# Tuning a Minibinder Against Shikimate Kinase

The target was shikimate kinase from a Vulcanimicrobiota bacterium: MRNHLALVGFMASGKSTIGKRLARKLHVPFVDIDAVIEADHGPISDVFYNHGEKTFRKFEHDAIAHALDGEPSVISLGGGAVTFEPSLKLLKKRTYRIFIKVPPEQILGRLRRSAVVRPLLGPQPALHKIKDLYIKRMPLYAHADLTIEAGDLSTPQIVDHIVDWMHRKKIAL

The starting binder had 83 residues: MSEEEEEEIEERVEELLEEFERKLKEYKEGENIYSLIGDFLRSVGVDEETIKEVLKFMISWPVEEEEIKEILRNVLRYKLANQ

Predicted complex (target, then binder):
Amino acid sequence: MRNHLALVGFMASGKSTIGKRLARKLHVPFVDIDAVIEADHGPISDVFYNHGEKTFRKFEHDAIAHALDGEPSVISLGGGAVTFEPSLKLLKKRTYRIFIKVPPEQILGRLRRSAVVRPLLGPQPALHKIKDLYIKRMPLYAHADLTIEAGDLSTPQIVDHIVDWMHRKKIAL
Amino acid sequence: MSEEEEEEIEERVEELLEEFERKLKEYKEGENIYSLIGDFLRSVGVDEETIKEVLKFMISWPVEEEEIKEILRNVLRYKLANQ
Repeated sequence: MRNHLALVGFMASGKSTIGKRLARKLHVPFVDIDAVIEADHGPISDVFYNHGEKTFRKFEHDAIAHALDGEPSVISLGGGAVTFEPSLKLLKKRTYRIFIKVPPEQILGRLRRSAVVRPLLGPQPALHKIKDLYIKRMPLYAHADLTIEAGDLSTPQIVDHIVDWMHRKKIAL
Repeated sequence: MSEEEEEEIEERVEELLEEFERKLKEYKEGENIYSLIGDFLRSVGVDEETIKEVLKFMISWPVEEEEIKEILRNVLRYKLANQ
């Protein structure tokens, strides 16, 4: 039985903001999986540095499983959560996945506004390499039950679109 | 910044990346590449907050060796240009 909504997408796609508003509108809890991991294990960057990706994906899987054992909720997933096969299998079984798809130019624009992240993106000529990575990783979310083309939509509009879709599909948490 | 200063920065960036590549060749299966990346950036003087953001960025996107090197090149270029 699928009684959870899972928001998927790249960093800076707005998943947490959208998820919080959606959860409020549906009168269910919002669970940010990255925040759960950090509460249990410390900053995610420290987990990666000290233990590596395999350990992080196991912690992430455990957080997902715990959230799905709880009451119906909206959950927000880190961008790479779906790359770990045990997590993806569980998500397909227990959630409706909603891909928040933002054009790569807008993702990069949002990232450049961060003084800390901007150096990672490089000068203007190198920007296309990051854009190419984004495009190459897009298929990770092909399993989504709903894809929202979010580039020109406000958070309230995205939430209304999701709720309308749930109504048409007779999905209730 | 003059063309000469940019060329000096690019030369230094490539020297540092060659050093990283040598360490990467010694990398053994099962070792934590993210420790290697963090330790390398720290050794060249990149601040801890930037190192954390580099690792967070890589978490969000499964990256391959060439993509790691491109990210490192960007970070080094930025670091040296702001000394």

Let's begin with the site. The target offered a helical patch around Phe48 and Tyr49, loops carrying Met11 and Gly80, a hydrophobic stretch from Val116 to Leu121, and a helix bearing Lys129, Leu133 and Arg137. Every structure here, and every gain, loss or tie, was computed rather than measured. Mutations were always in the binder, and the starting design served as the current lead until displaced.

## 1. Ile59→Leu

Ile59, in the binder's third helix, rested against the target's Ile44, Phe48 and Phe56. With leucine there, the target was predicted to find an essentially unchanged partner, and the lead stood. Leucine kept those neighbors, as a similar hydrophobe might, and added a backbone hydrogen bond to target Arg57.

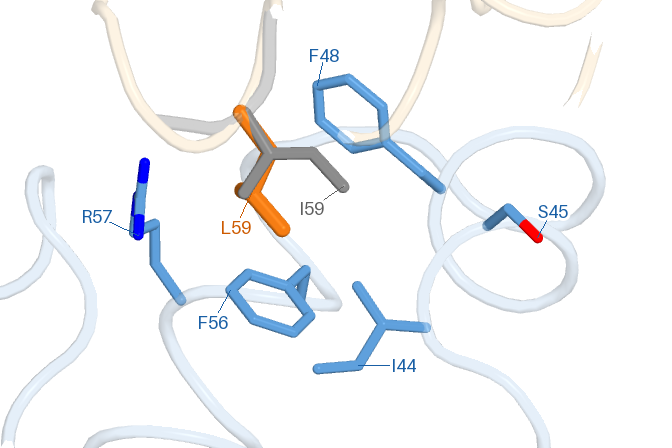
Ile59→Leu, old side chain gray and new orange, with target Ile44, Phe48, Phe56 and Arg57 in blue. Each close-up shows one of several predicted models, with close polar atoms joined by dashes; some don't hold up in repeat predictions, and the text doesn't count them.

## 2. Tyr34→His

Tyr34, in the second helix, touched target Phe48 and hydrogen-bonded to Glu53. For predicted binding, histidine was harmful. It still touched both residues but lost the hydrogen bond, perhaps for lack of tyrosine's reach.

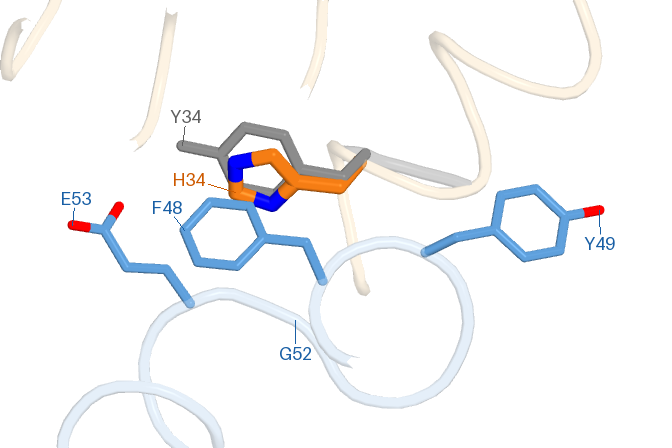
Tyr34→His beside target Phe48 and Glu53.

## 3. Asn32→Gly

From a binder loop, Asn32 hydrogen-bonded to the backbone of target Phe48 and Tyr49. Once it became glycine, the modelled interaction was undermined. Glycine made no lasting contact, suggesting that the amide had anchored this loop.

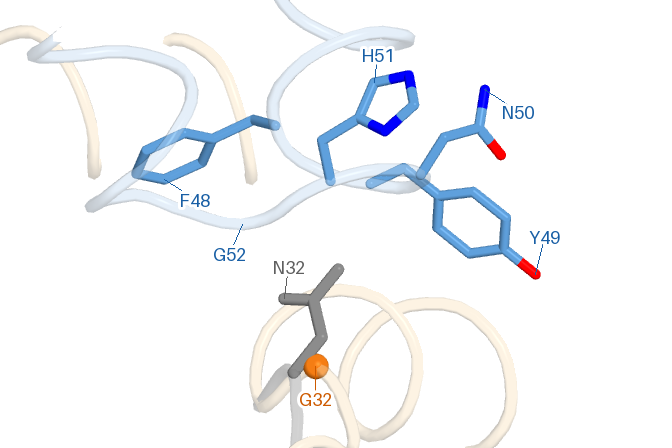
Asn32→Gly beside target Phe48 and Tyr49.

## 4. Ser60→Glu

Ser60, ending the third helix, lay against target Met11. The variant's predicted grip neither tightened nor loosened. Glutamate gained hydrogen bonds to the target's Gly79 and Gly80 but approached its Asp34, where repulsion may have cancelled the gain.

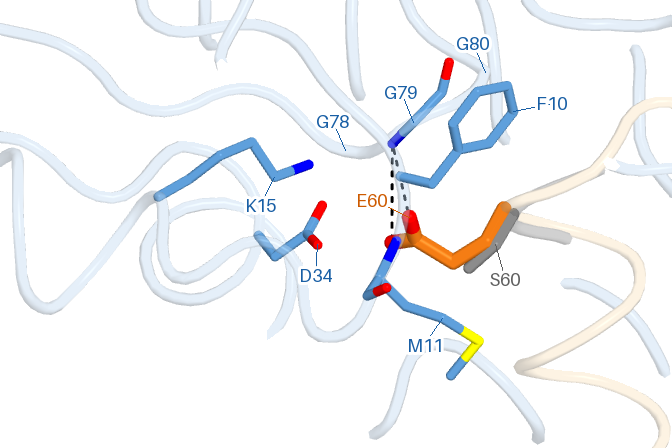
Ser60→Glu near target Met11, Asp34, Gly79 and Gly80.

## 5. Phe57→Leu/Asn74→Lys

Phe57, in the third helix, touched target Met11, Leu120 and Leu121, while Asn74, in the fourth, touched Gly122 and hydrogen-bonded to Leu120's backbone. With both mutations, the target was expected to find much the same partner. Leucine retained only Leu120, and lysine preserved the hydrogen bond. The thinner contacts did not explain the tie.

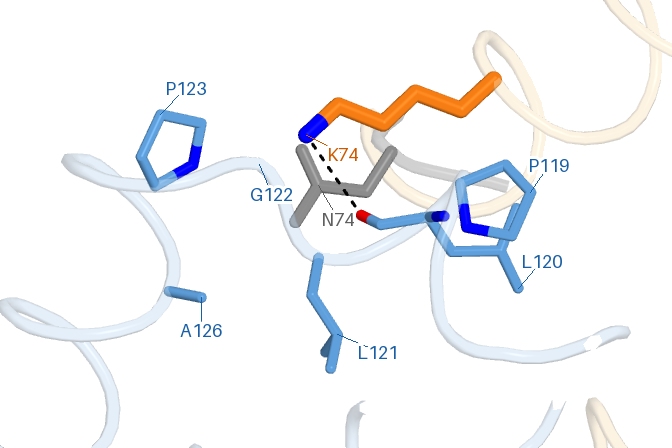
Asn74→Lys beside target Leu120 and Gly122.

## 6. Leu55→Val

Leu55, in the third helix, leaned on target Tyr49. For computed binding, valine was detrimental. It met the target's Ser45 and Phe48 instead, so leucine's reach to Tyr49 probably mattered; valine also tends to suit helices less well.

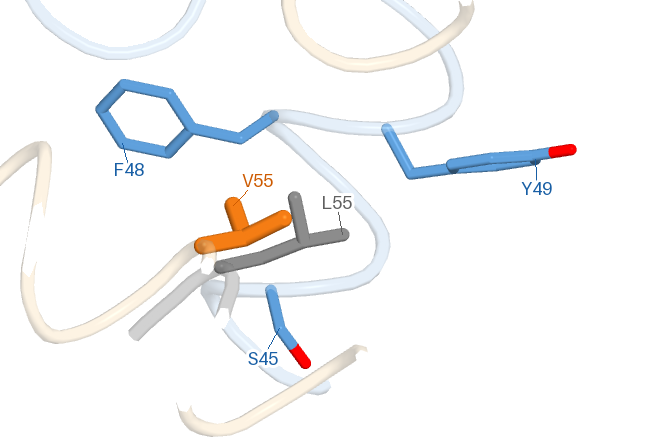
Leu55→Val near target Ser45, Phe48 and Tyr49.

## 7. Val54→Pro/Val63→Ala

Val54, in the third helix, contacted target Leu120, while the loop residue Val63 only grazed Leu133 and Arg137. Once both were mutated, the predicted interaction was severely undermined. No reliable bound arrangement emerged. Proline, which disrupts helices, was the likelier culprit, though neither mutation was tested alone.

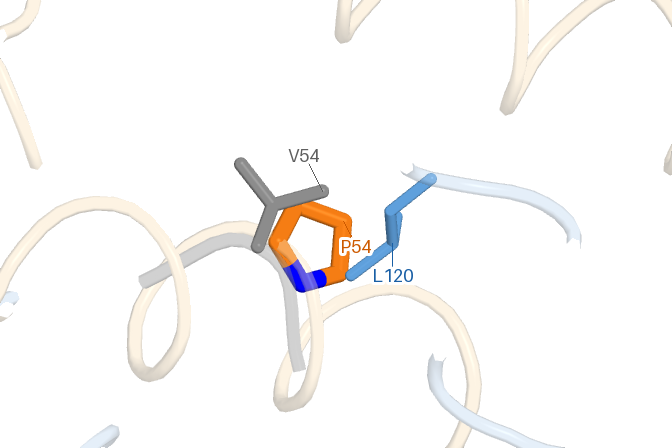
Val54→Pro beside target Leu120.

## 8. Ile59→Gly

Recall that Ile59 sat against target Ile44, Phe48 and Phe56. The glycine variant's modelled grip tightened greatly, and it became the current lead.

Glycine gave up that packing and formed a backbone hydrogen bond to target Arg57, while binder Phe57 reached the target's Ile130 and Leu133, and binder Thr50 its Pro119. Leucine had made the same bond without benefit, so the bond alone seemed insufficient. More likely, removing the side chain let the helix settle better into the site.

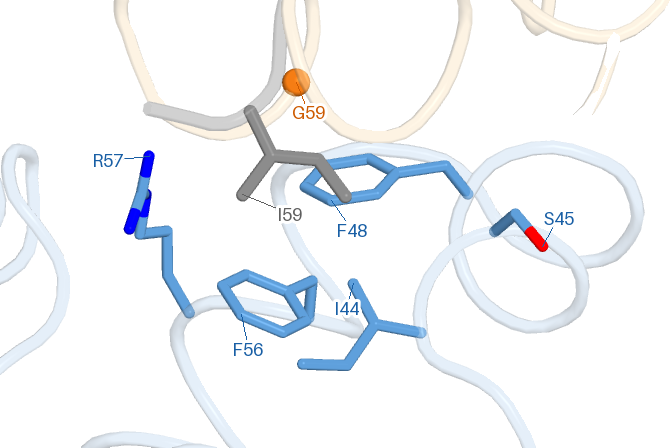
Ile59→Gly near target Ile44, Phe48, Phe56 and Arg57.

## 9. Glu70→Asp

In the new lead, Glu70 of the fourth helix lay against target Lys129. Given aspartate instead, the target was predicted to find an equivalent partner. The shorter acid kept the charge and formed a salt bridge with Lys129, which apparently added little.

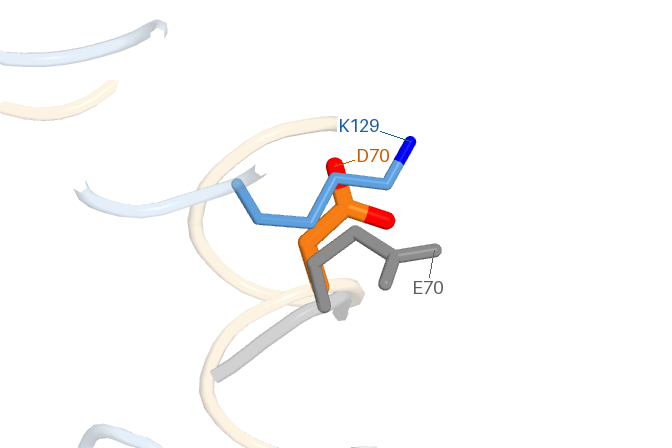
Glu70→Asp beside target Lys129.

## 10. Lys23→Leu

Lys23, in the first helix, had no persistent contact with the target. For predicted binding, leucine was inconsequential. It made none either, and presumably sat too far away to matter.

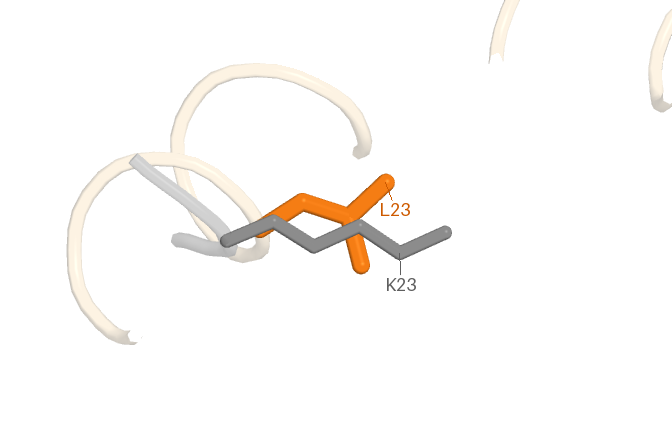
Lys23→Leu, with no target residue near enough to draw.

## 11. Tyr34→Arg/Glu70→Ala

Tyr34 touched target Phe48 and Glu53, and Glu70 touched target Lys129. Once both were replaced, the computed interaction was badly weakened, and the binder could not be placed with confidence. Losing the ring against Phe48 or the acid beside Lys129 could each have contributed.

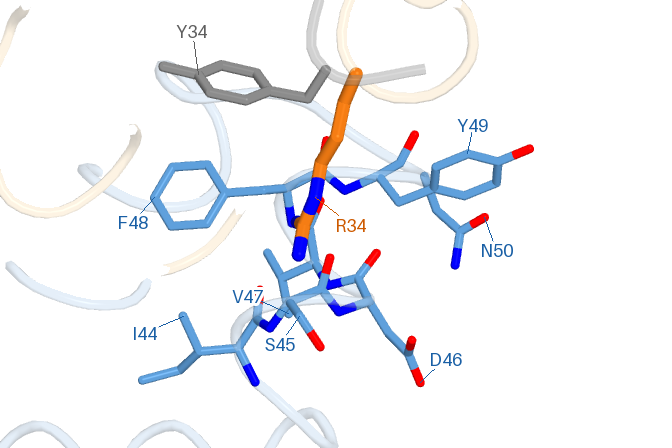
Tyr34→Arg, laid onto the earlier design's pose, near target Phe48 and Tyr49.

## 12. Val63→Thr/Arg77→Leu

Val63 brushed target Arg137, and Arg77, in the fourth helix, rested on target Pro123. This variant's expected grip stayed about the same. Both contacts survived, suggesting tolerant positions at the edge of the interface.

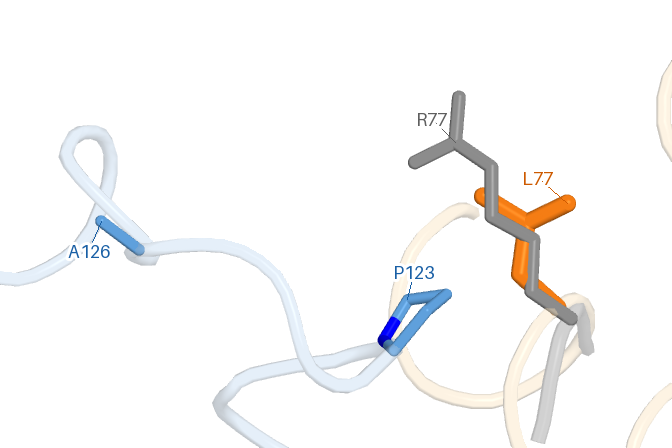
Arg77→Leu near target Pro123 and Ala126.

## 13. Leu55→Gln/Trp61→Phe

Leu55 touched target Tyr49, while the loop residue Trp61 nestled among target Phe10, Gly79, Arg137, Leu140 and Tyr141. With both mutations, the target was predicted to find a looser partner. Glutamine traded Tyr49 for Ser45, echoing valine, and phenylalanine reached only Leu133 and Arg137. Either loss of packing could have been responsible.

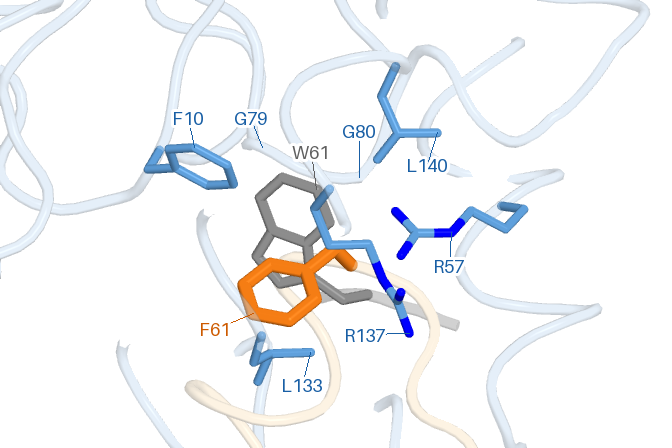
Trp61→Phe near target Phe10, Leu133, Arg137 and Leu140.

## 14. Phe57→Leu

In the current lead, Phe57 spanned target Met11, Leu120, Ile130 and Leu133. For modelled binding, leucine was harmful. It kept Met11 and Leu120 but missed Ile130 and Leu133. Why had it been tolerated in design 5? Possibly the ring had not yet gained those contacts, although the accompanying Asn74→Lys clouded that comparison.

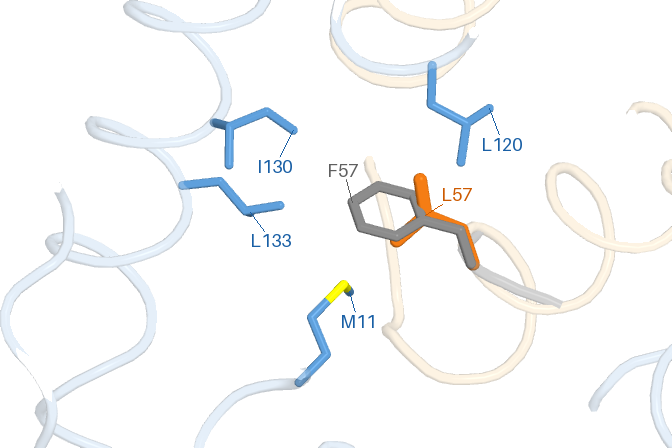
Phe57→Leu among target Met11, Leu120, Ile130 and Leu133.

## 15. Phe57→Tyr/Gly59→Asp

Phe57 occupied that same hydrophobic patch, and Gly59's backbone bonded to target Arg57. Once both were changed, the predicted interaction was greatly undermined. Tyrosine lost Ile130 and Leu133, and aspartate formed a salt bridge with Arg57 but sat near the target's like-charged Glu53. Binder Ser60 also lost its backbone bonds to target Arg57 and Gly80. Either mutation may have unseated the helix.

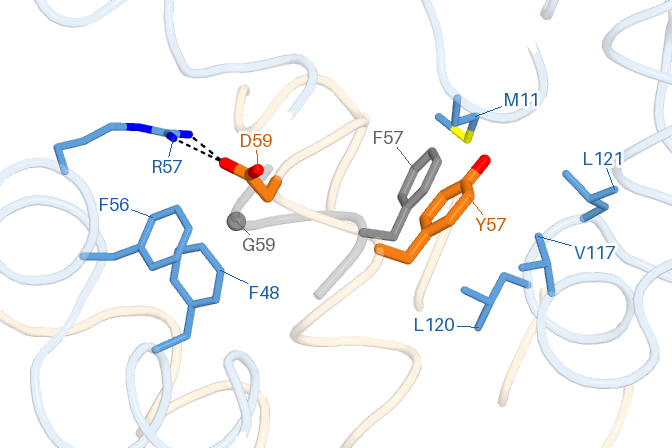
Phe57→Tyr/Gly59→Asp near target Met11, Phe48, Arg57 and Leu120.

## 16. Gly59→Arg

Gly59 met target Arg57 through backbone alone. The arginine variant's computed grip loosened sharply, leaving no trustworthy model of the complex. A long, positive side chain probably had little room, and would have faced Arg57's positive charge.

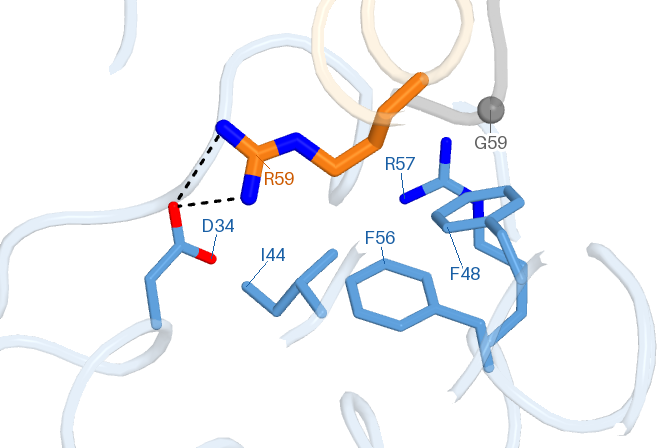
Gly59→Arg near target Asp34, Phe48, Phe56 and Arg57.

## 17. Thr50→Val/Glu53→Ala

In the binder's third helix, Thr50 touched target Pro119, and Glu53 touched target Val116. With both mutations, the target was predicted to find a tighter partner, and this became the current lead. Both contacts persisted, while binder Glu70 gained a salt bridge to target Lys129. Nonpolar side chains plausibly suited this hydrophobic stretch better, though neither mutation could be credited alone.

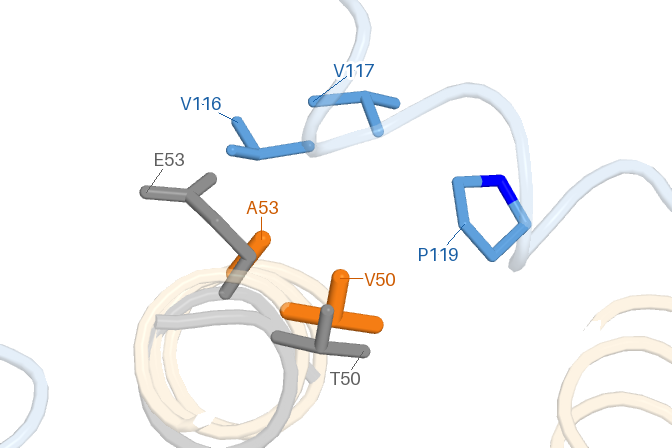
Thr50→Val/Glu53→Ala near target Val116, Val117 and Pro119.

## What this target wants

The best design carried Thr50→Val/Glu53→Ala/Ile59→Gly and was predicted to bind far better than the start: MSEEEEEEIEERVEELLEEFERKLKEYKEGENIYSLIGDFLRSVGVDEEVIKAVLKFMGSWPVEEEEIKEILRNVLRYKLANQ

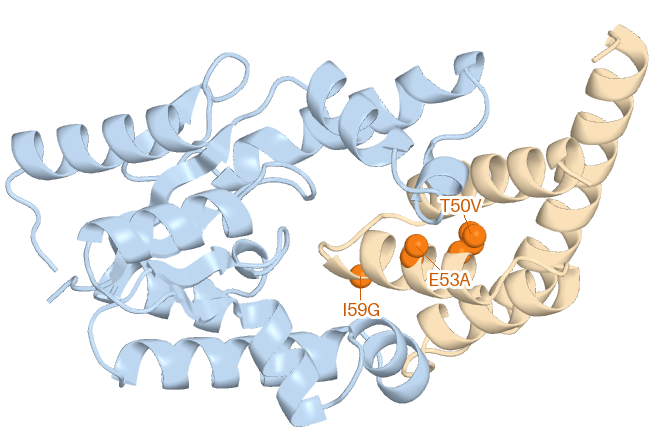
The final complex, target pale blue and binder pale orange, with side chains changed from the start as orange spheres.

So what should you take away? Above all, the predictions favored glycine at binder position 59, with the backbone there and at Ser60 meeting the target's Arg57 and Gly80. They favored phenylalanine at 57 for the hydrophobic patch, and, as a pair, small nonpolar residues at 50 and 53. Around target Phe48 and Tyr49, they preferred the binder's Asn32 amide, Tyr34 ring and Leu55 side chain. Binder Val54 and Trp61 looked worth keeping, though each was changed only alongside another mutation.

The predictions tolerated the substitutions at binder positions 23, 60 and 77, threonine at 63 and aspartate at 70. They argued against bulk or charge at 59, smaller side chains at 32, 34, 55 and 57, and probably proline within the third helix. More contact at one position did not guarantee a better design: the largest predicted gain came from removing a side chain.